Engineer: The target is phospholipase C from Micromonospora, with this sequence: MLDVGGDTGALIIYTGRDQHGREIEISRVDQGGAVRTHSAVRERIVRDGVFHSAVYPDLTAGLYTVWWDEETPAGTISVNGGSIAEFTWPTSPSRSA

The starting nanobody, numbered sequentially along the chain, is: QVQLVESGGALVQPGGSLRLSCAASGFTVKFSIMRWYRQAPGKEREWVAGILVFLDETKYEDSVKGRFTISRDDARNTVYLQMNSLKPEDTAVYYCAKMKEGDFGEEPAYWGQGTQVTVSS

Folding the sequences together gives this model.
């Protein structure tokens, strides 16, 4: 068995409080958009303060699509092994850029 | 292969303290959501504490708030439960658990074998 600790990371998607409870889907770019993992935006109370985010533990390193909704991407983010990727939820979908 | 091994359970007097350890292998604790549960004789297993490790976000069942502290050592791939001001009602087998992928699952994916904590005079 390979130790894949260097091949595993996590993702945090920061939002405003207005997104509390929203289920946000992500998928690996190399597997298309059909296989999705989702997480709900929750209020987080930590040493550094209070914020809202969806978190995705135990992610295999790779490039991920963050989905605004079932068909609309919000953006992409690279998850590197051994690190925590951070994505800021946009005000509007990326296709209007 | 995911494996969780609890240790540190003992017999202690009321008001005493114990530190439980959960040594993990087959995954990286730093990027995981970890919880402690306990099961007293004749009762269902109940949640005690949880940690979203990479944010240091901790949550506790009301009956243990202020007495129990969950923590971790990333270099040892280990999660801890510091239990202070122990009461007889804290008597139980304590289990470490790794949560399912994503933040929406309520059921642990993996359990340890448990460690017995007994609080009595």
């Amino acid at each position: 068995m390979l130790d894949v600790g260097g091949d595993t990371g996590a993702l945090i998607i920061y939002t405003g409080r207005d997104q509390h409870g929203r289920e946000i889907e992500i998928s690996r770019v190399d597997q298309g958009g059909a296989v999705r993992t989702h997480s709900a935006v929750r209020e987080r109370i930590v040493r550094d303060g209070v914020f809202h985010s969806a978190v995705y533990p135990d992610l295999t390193a790779g490039l991920y699509t963050v989905w605004w909704d079932e068909e609309t991407p919000a953006g992409t983010i690279s998850v590197n092994g051994g690190s925590i990727a951070e994505f800021t939820w946009p005000t509007s979908p990326s296709r209007s850029a | 292969q995911v494996q969780l091994v609890e240790s540190g359970g003992a017999l202690v007097q009321p008001g005493g303290s114990l530190r439980l350890s959960c040594a993990a292998s087959g995954f990286t604790v730093k990027f995981s959501i970890m919880r402690w549960y306990r099961q007293a004789p004749g009762k269902e297993r109940e949640w005690v504490a949880g940690i979203l490790v990479f944010l240091d976000e901790t949550k506790y069942e009301d009956s243990v708030k202020g007495r129990f502290t969950i923590s971790r050592d990333d270099a040892r791939n280990t999660v801890y439960l510091q239990m202070n001001s122990l009461k007889p009602e804290d008597t139980a087998v304590y289990y470490c658990a790794k949560m399912k992928e994503g933040d929406f699952g309520e059921e642990p994916a993996y359990w340890g074998q448990g460690t017995q904590v007994t609080v009595s005079s």

Analyst: All structures and binding effects here are computed predictions, with no experimental measurements behind them.

Engineer: The first candidate is p.Leu52Met + p.Gly102Trp. The binder's Leu52, in CDR2, rests against target Val55, while Gly102, in CDR3, grazes target His38 and Pro57. Is the pair harmful or helpful?

Analyst: Harmful, by prediction, so the starting design remains the parent. No reliable bound arrangement emerges. Tryptophan may be too bulky there, but the two mutations cannot be judged separately.

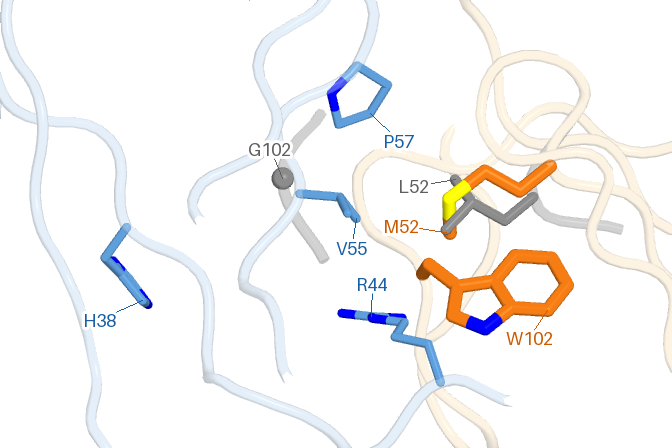
The p.Leu52Met + p.Gly102Trp sites, with old side chains gray, new ones orange, and target His38, Arg44, Val55 and Pro57 blue. In every panel, a dashed line is a polar contact in that particular model; the text counts only contacts that most of the models share.

Engineer: The binder's Ser32, in CDR1, hydrogen-bonds to target Asp58, and Asp103, in CDR3, forms salt bridges with target Arg42 and Arg44. Does p.Ser32Arg + p.Asp103Val weaken or strengthen the grip?

Analyst: It greatly weakens the predicted grip, and the binder's placement becomes uncertain. Valine cannot form salt bridges, and arginine may not fit where serine does. Either could be responsible.

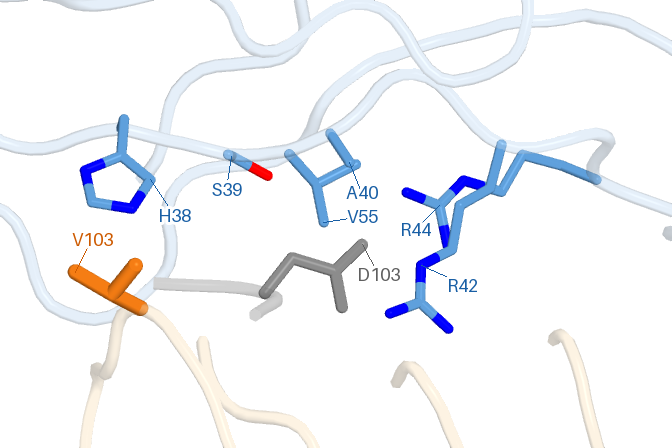
The p.Asp103Val mutation laid onto the parent's pose, near target Arg42 and Arg44.

Engineer: Take p.Ser32His alone, replacing that same partner of target Asp58: gain, loss, or wash?

Analyst: A large predicted loss, with no dependable contacts to inspect. The likely reading is that a small hydroxyl reaches the target's carboxylate in a space too tight for a ring.

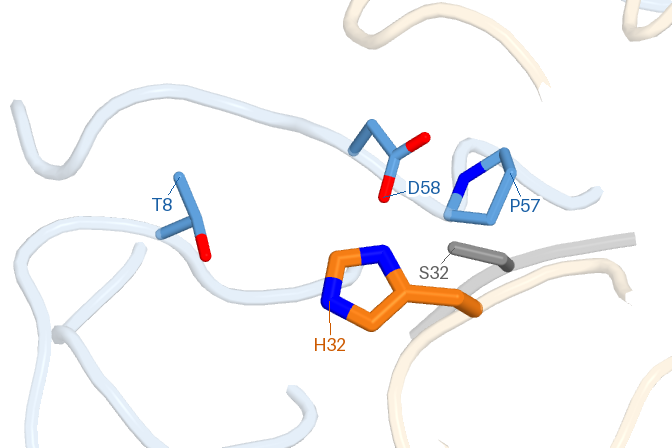
The p.Ser32His site beside target Thr8, Pro57 and Asp58.

Engineer: Leu55, in the binder's CDR2, lies against target Ile12, Arg44 and Phe51. True or false: with p.Leu55Phe, it no longer binds as well as the parent.

Analyst: True, it is predicted to bind far less well, and no convincing complex appears. This largely hydrophobic patch may lack room for a rigid aromatic ring.

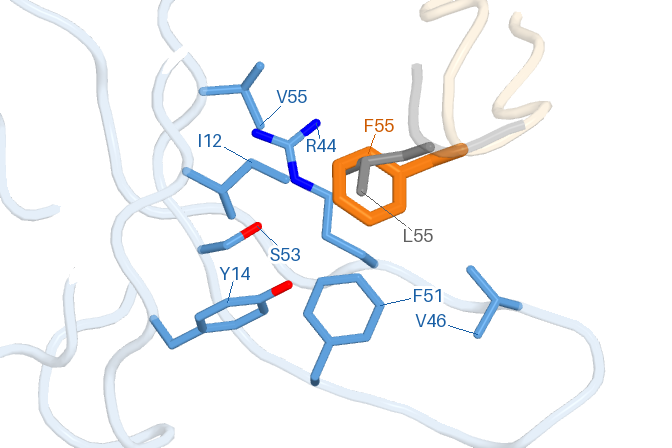
The p.Leu55Phe site among target Ile12, Arg44, Phe51 and Val55.

Engineer: Is p.Leu55Ile, facing those same three target residues, harmful or helpful?

Analyst: Helpful in the prediction, and this candidate becomes the parent. Ile55 still meets target Ile12, Arg44 and Phe51, so the contacts alone don't explain the gain. Branching nearer the backbone may fit the patch better.

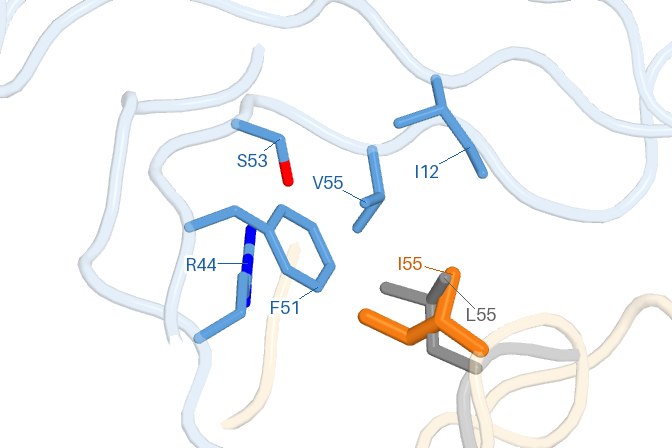
The p.Leu55Ile site with target Ile12, Arg44 and Phe51.

Engineer: In the binder's CDR3, Glu101 brushes target Thr37 and Pro57, and Gly102 brushes target His38, Val55 and Pro57. Does p.Glu101Thr + p.Gly102Ser weaken or strengthen the grip?

Analyst: It strengthens the modelled grip, and both mutations carry forward. Thr101 has no lasting contact, while Ser102 lightly touches target Ser39, Arg44 and Val55. Such faint contacts explain little. Serine might steady the loop, or shedding the charge might help.

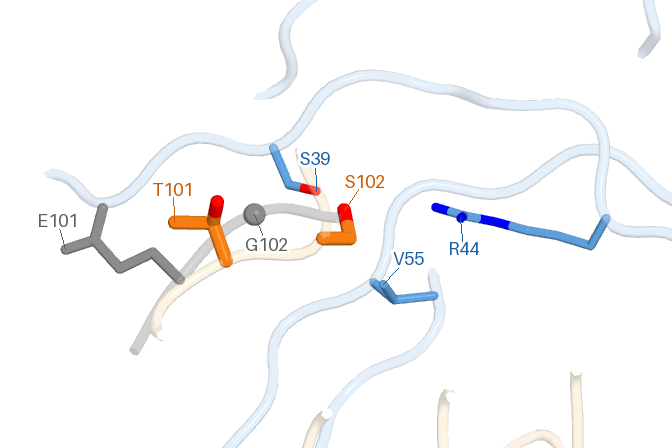
The p.Glu101Thr + p.Gly102Ser sites near target Ser39, Arg44 and Val55, with the old binder laid onto the new pose.

Engineer: The binder's Ile33, in CDR1, sits against target Pro57, and Ser102 has those light contacts. For p.Ile33Thr + p.Ser102Gly: gain, loss, or wash?

Analyst: A large computed loss. Thr33 only grazes target Pro57, and Gly102 skims target Val55 and Pro57. Binder Glu57 loses its packing against target Val46, although binder Asp103 gains a salt bridge to target Arg42. Less hydrophobic cover on the proline and a looser loop are both plausible causes.

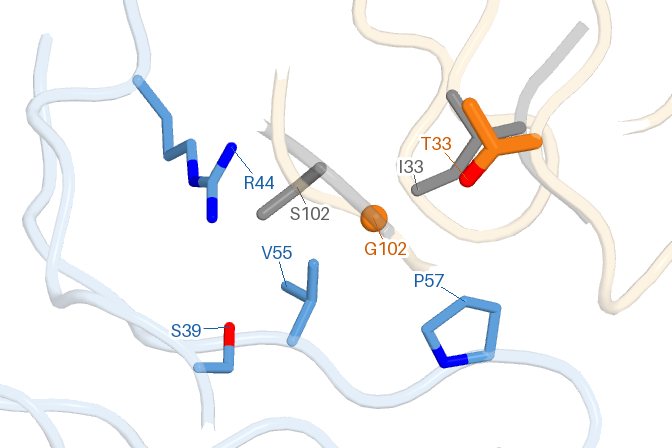
The p.Ile33Thr + p.Ser102Gly sites with target Ser39, Arg44, Val55 and Pro57.

Engineer: Gly26, in the binder's CDR1, just reaches target Leu2 and Val4. True or false: p.Gly26Met leaves it binding less well than the parent.

Analyst: False; it is expected to bind about as well, and the parent stays. Met26 finds no stable contact, so the added side chain probably contributes little at this edge.

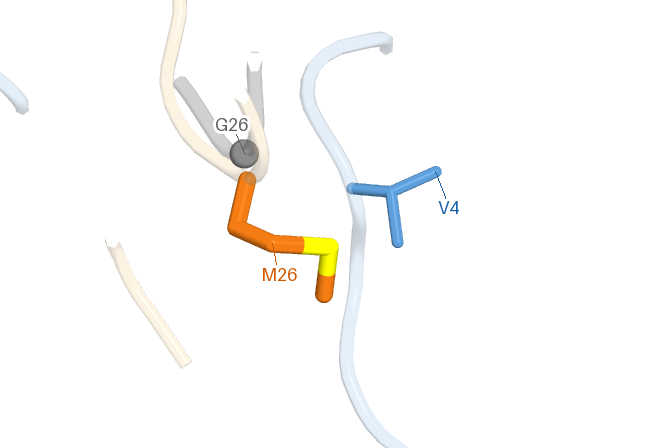
The p.Gly26Met site near target Val4.

Engineer: Binder Ile55 nestles against target Ile12, Arg44 and Phe51, while Ser102 skims target Ser39, Arg44 and Val55. Is p.Ile55Leu + p.Ser102Gly harmful or helpful?

Analyst: Very harmful, as modelled. Leu55 keeps target Ile12 and Phe51 but loses Arg44, Gly102 holds no steady contact, and binder Phe31 loses its packing against target Thr8. This candidate alone cannot divide the cost between the two reversions.

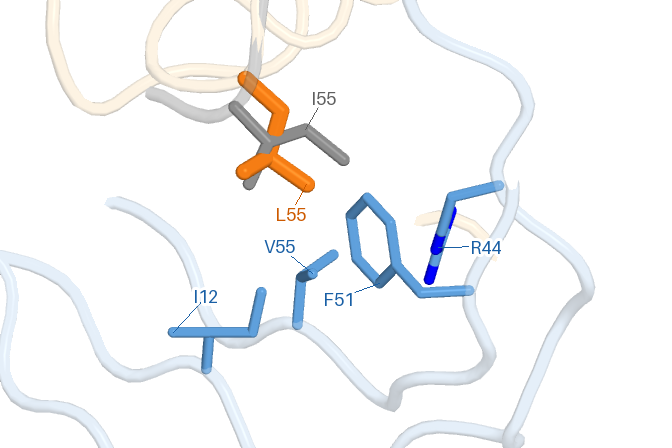
The p.Ile55Leu site with target Ile12, Arg44, Phe51 and Val55.

Engineer: Does p.Ile55Phe, at that same patch of target Ile12, Arg44 and Phe51, weaken or strengthen the grip?

Analyst: It sharply weakens the predicted grip, leaving no trustworthy pose. Phenylalanine now fares badly here in two backgrounds, which supports a limit on size or shape.

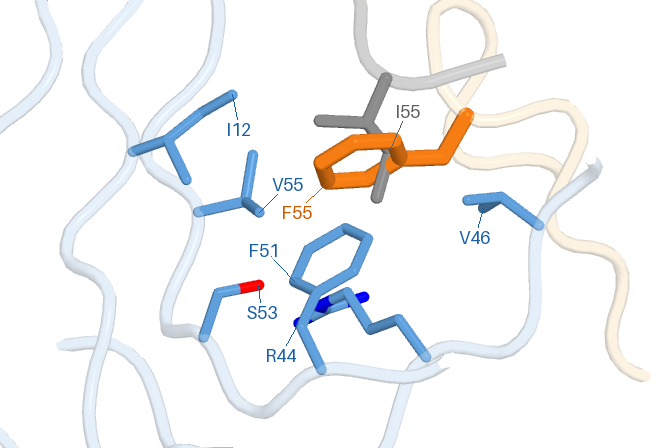
The p.Ile55Phe site among target Ile12, Arg44, Val46 and Phe51.

Engineer: And p.Ile55Leu by itself, against the same target residues: gain, loss, or wash?

Analyst: A predicted loss. Leu55 retains all three partners, so the preference for isoleucine probably reflects finer shape. The drop is smaller than with p.Ile55Leu + p.Ser102Gly, suggesting that the binder's Ser102 contributes despite its faint contacts.

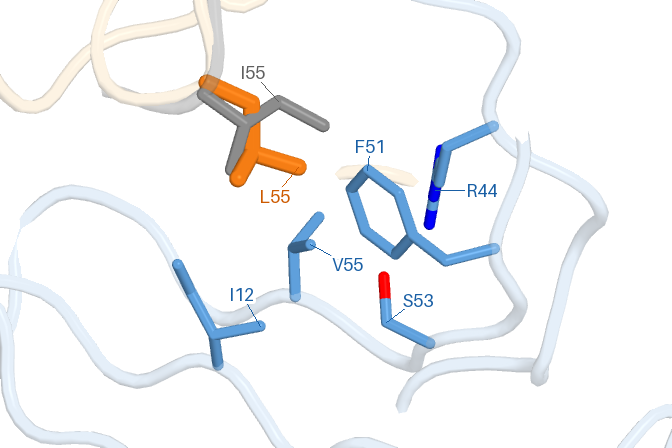
The p.Ile55Leu site beside target Ile12, Arg44, Phe51 and Ser53.

Engineer: Asp56, in the binder's CDR2, makes glancing contact with target Val46. True or false: with p.Asp56Trp, binding falls below the parent's.

Analyst: True, predicted binding falls a long way. Trp56 touches target Val46 just as lightly, so the contacts don't account for it. Aspartate may support the loop's shape, or its charge may suit the target's nearby arginines.

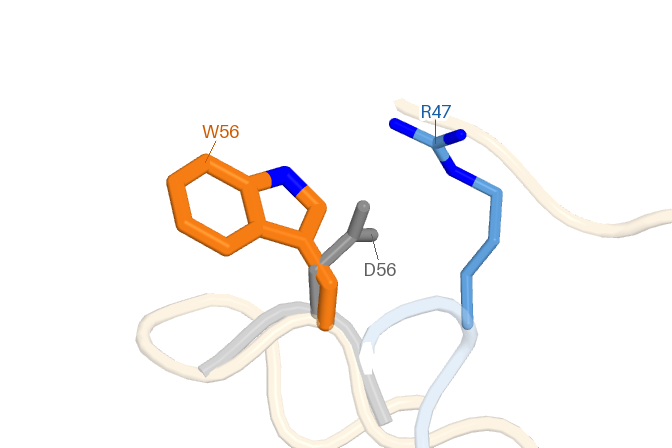
The p.Asp56Trp site near target Arg47.

Engineer: Phe31, in the binder's CDR1, covers target Thr8, Gly9, Ala10, Gly82, Ser83 and Ile84, and shares a backbone hydrogen bond with target Asp58. Binder Asp103 has no steady contact in this parent. Is p.Phe31Val + p.Asp103Glu harmful or helpful?

Analyst: Helpful, by prediction, and this becomes the parent. Val31 keeps target Gly9, Ala10 and the backbone bond, while Glu103 forms salt bridges with target Arg42 and Arg44. Binder Lys30 now meets target Ile84, and binder Phe104 meets target Ser39 and Ala40, though binder Glu57 loses its packing against Arg44. Glutamate's longer reach may help, and valine may let the binder settle differently, but neither is isolated.

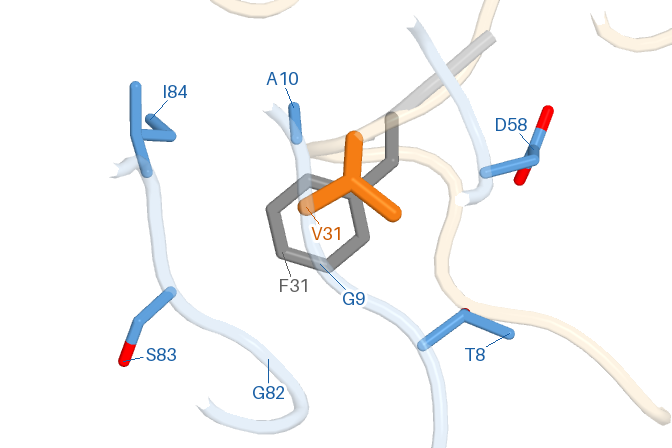
The p.Phe31Val site with target Thr8, Gly9, Ala10, Asp58 and Ile84.

Engineer: In the binder's CDR3, Met99 grazes target Asp58, and Phe104 lies across target Ser39, Ala40 and Arg42. Does p.Met99Gly + p.Phe104Trp weaken or strengthen the grip?

Analyst: It weakens the computed grip. Gly99 still grazes Asp58, but Trp104 has no lasting contact. Binder Glu103 loses its bridge to target Arg44, and binder Glu57 comes off target Val46. A close approach of like charges, binder Lys59 and target Arg42, also disappears, apparently without making up for those losses.

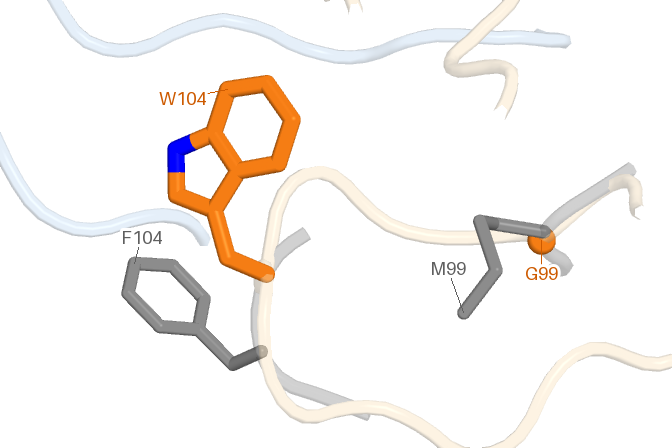
The p.Met99Gly + p.Phe104Trp sites, with the old binder laid onto the new pose and no target residue close enough to draw.

Engineer: Binder Thr101 now brushes target Pro57 and Asp58, and Phe104 has the packing just described. For p.Thr101Gly + p.Phe104Trp: gain, loss, or wash?

Analyst: A predicted loss. Gly101 skims only Pro57, the like-charge pairing again disappears, and Trp104 again finds no steady partner. The larger ring is the common suspect, although both candidates also add a glycine that could loosen CDR3.

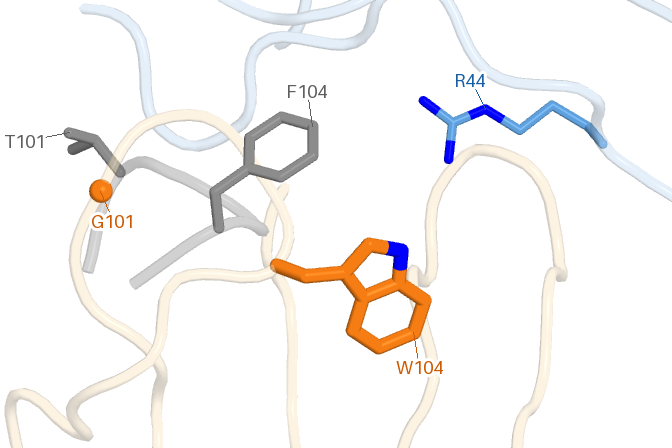
The p.Thr101Gly + p.Phe104Trp sites near target Arg44, with the old binder laid onto the new pose.

Engineer: Leu52, in the binder's CDR2, rests against target Val55. True or false: with p.Leu52Ile, it no longer binds as well as the parent.

Analyst: False; it is predicted to bind better, and the mutation is kept. Ile52 meets the same valine, so the contacts show no clear cause. Its branching may give a snugger fit or a steadier backbone.

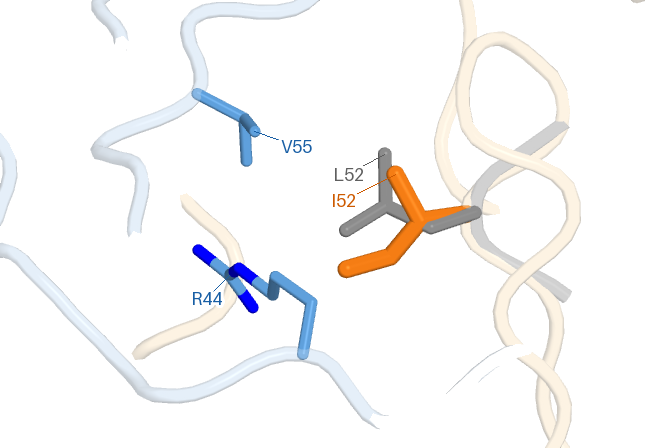
The p.Leu52Ile site beside target Arg44 and Val55.

Engineer: Which design is best overall?

Analyst: That last candidate, predicted to bind far better than the start. It carries p.Phe31Val + p.Leu52Ile + p.Leu55Ile + p.Glu101Thr + p.Gly102Ser + p.Asp103Glu, giving this sequence: QVQLVESGGALVQPGGSLRLSCAASGFTVKVSIMRWYRQAPGKEREWVAGIIVFIDETKYEDSVKGRFTISRDDARNTVYLQMNSLKPEDTAVYYCAKMKTSEFGEEPAYWGQGTQVTVSS

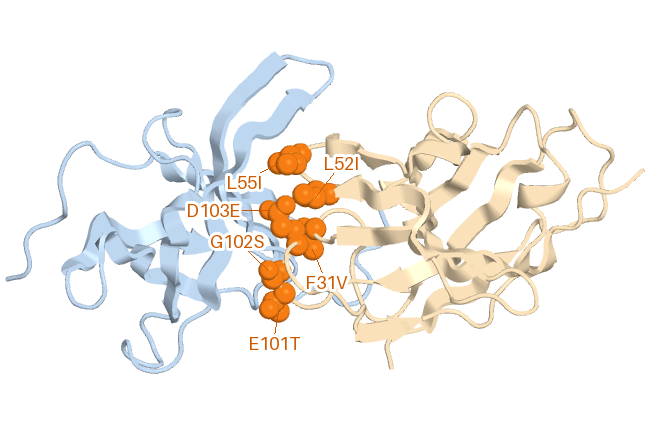
The whole final complex, with the target pale blue, the binder pale orange and side chains that differ from the start as orange spheres.

Engineer: What does this target want from a binder?

Analyst: The predictions favor closely fitted hydrophobic side chains on its strands: binder Ile52 against target Val55, and binder Ile55 against target Ile12, Arg44, Phe51 and Val55. Between them, binder Phe54, never varied, spans target Ala10, Ile12, Val55, Pro57 and Ile84.

Around target Asp58, they favor keeping the binder's small Ser32, the Lys98 salt bridge and the backbone bond from position 31, where valine suffices. Nearby, binder Ile33 covers target Pro57, and binder Lys30 leans on target Ile84. Acidic partners suit target Arg44, which pairs with binder Glu57 and Glu103, while binder Phe104 covers target Ser39, Ala40 and Arg42.

On the binder, the predictions argue against histidine at 32, phenylalanine or leucine at 55, and tryptophan at 56. Glycine at 102 also looks costly. Threonine at 33 and tryptophan at 104 are less certain liabilities, since each appears only alongside another mutation.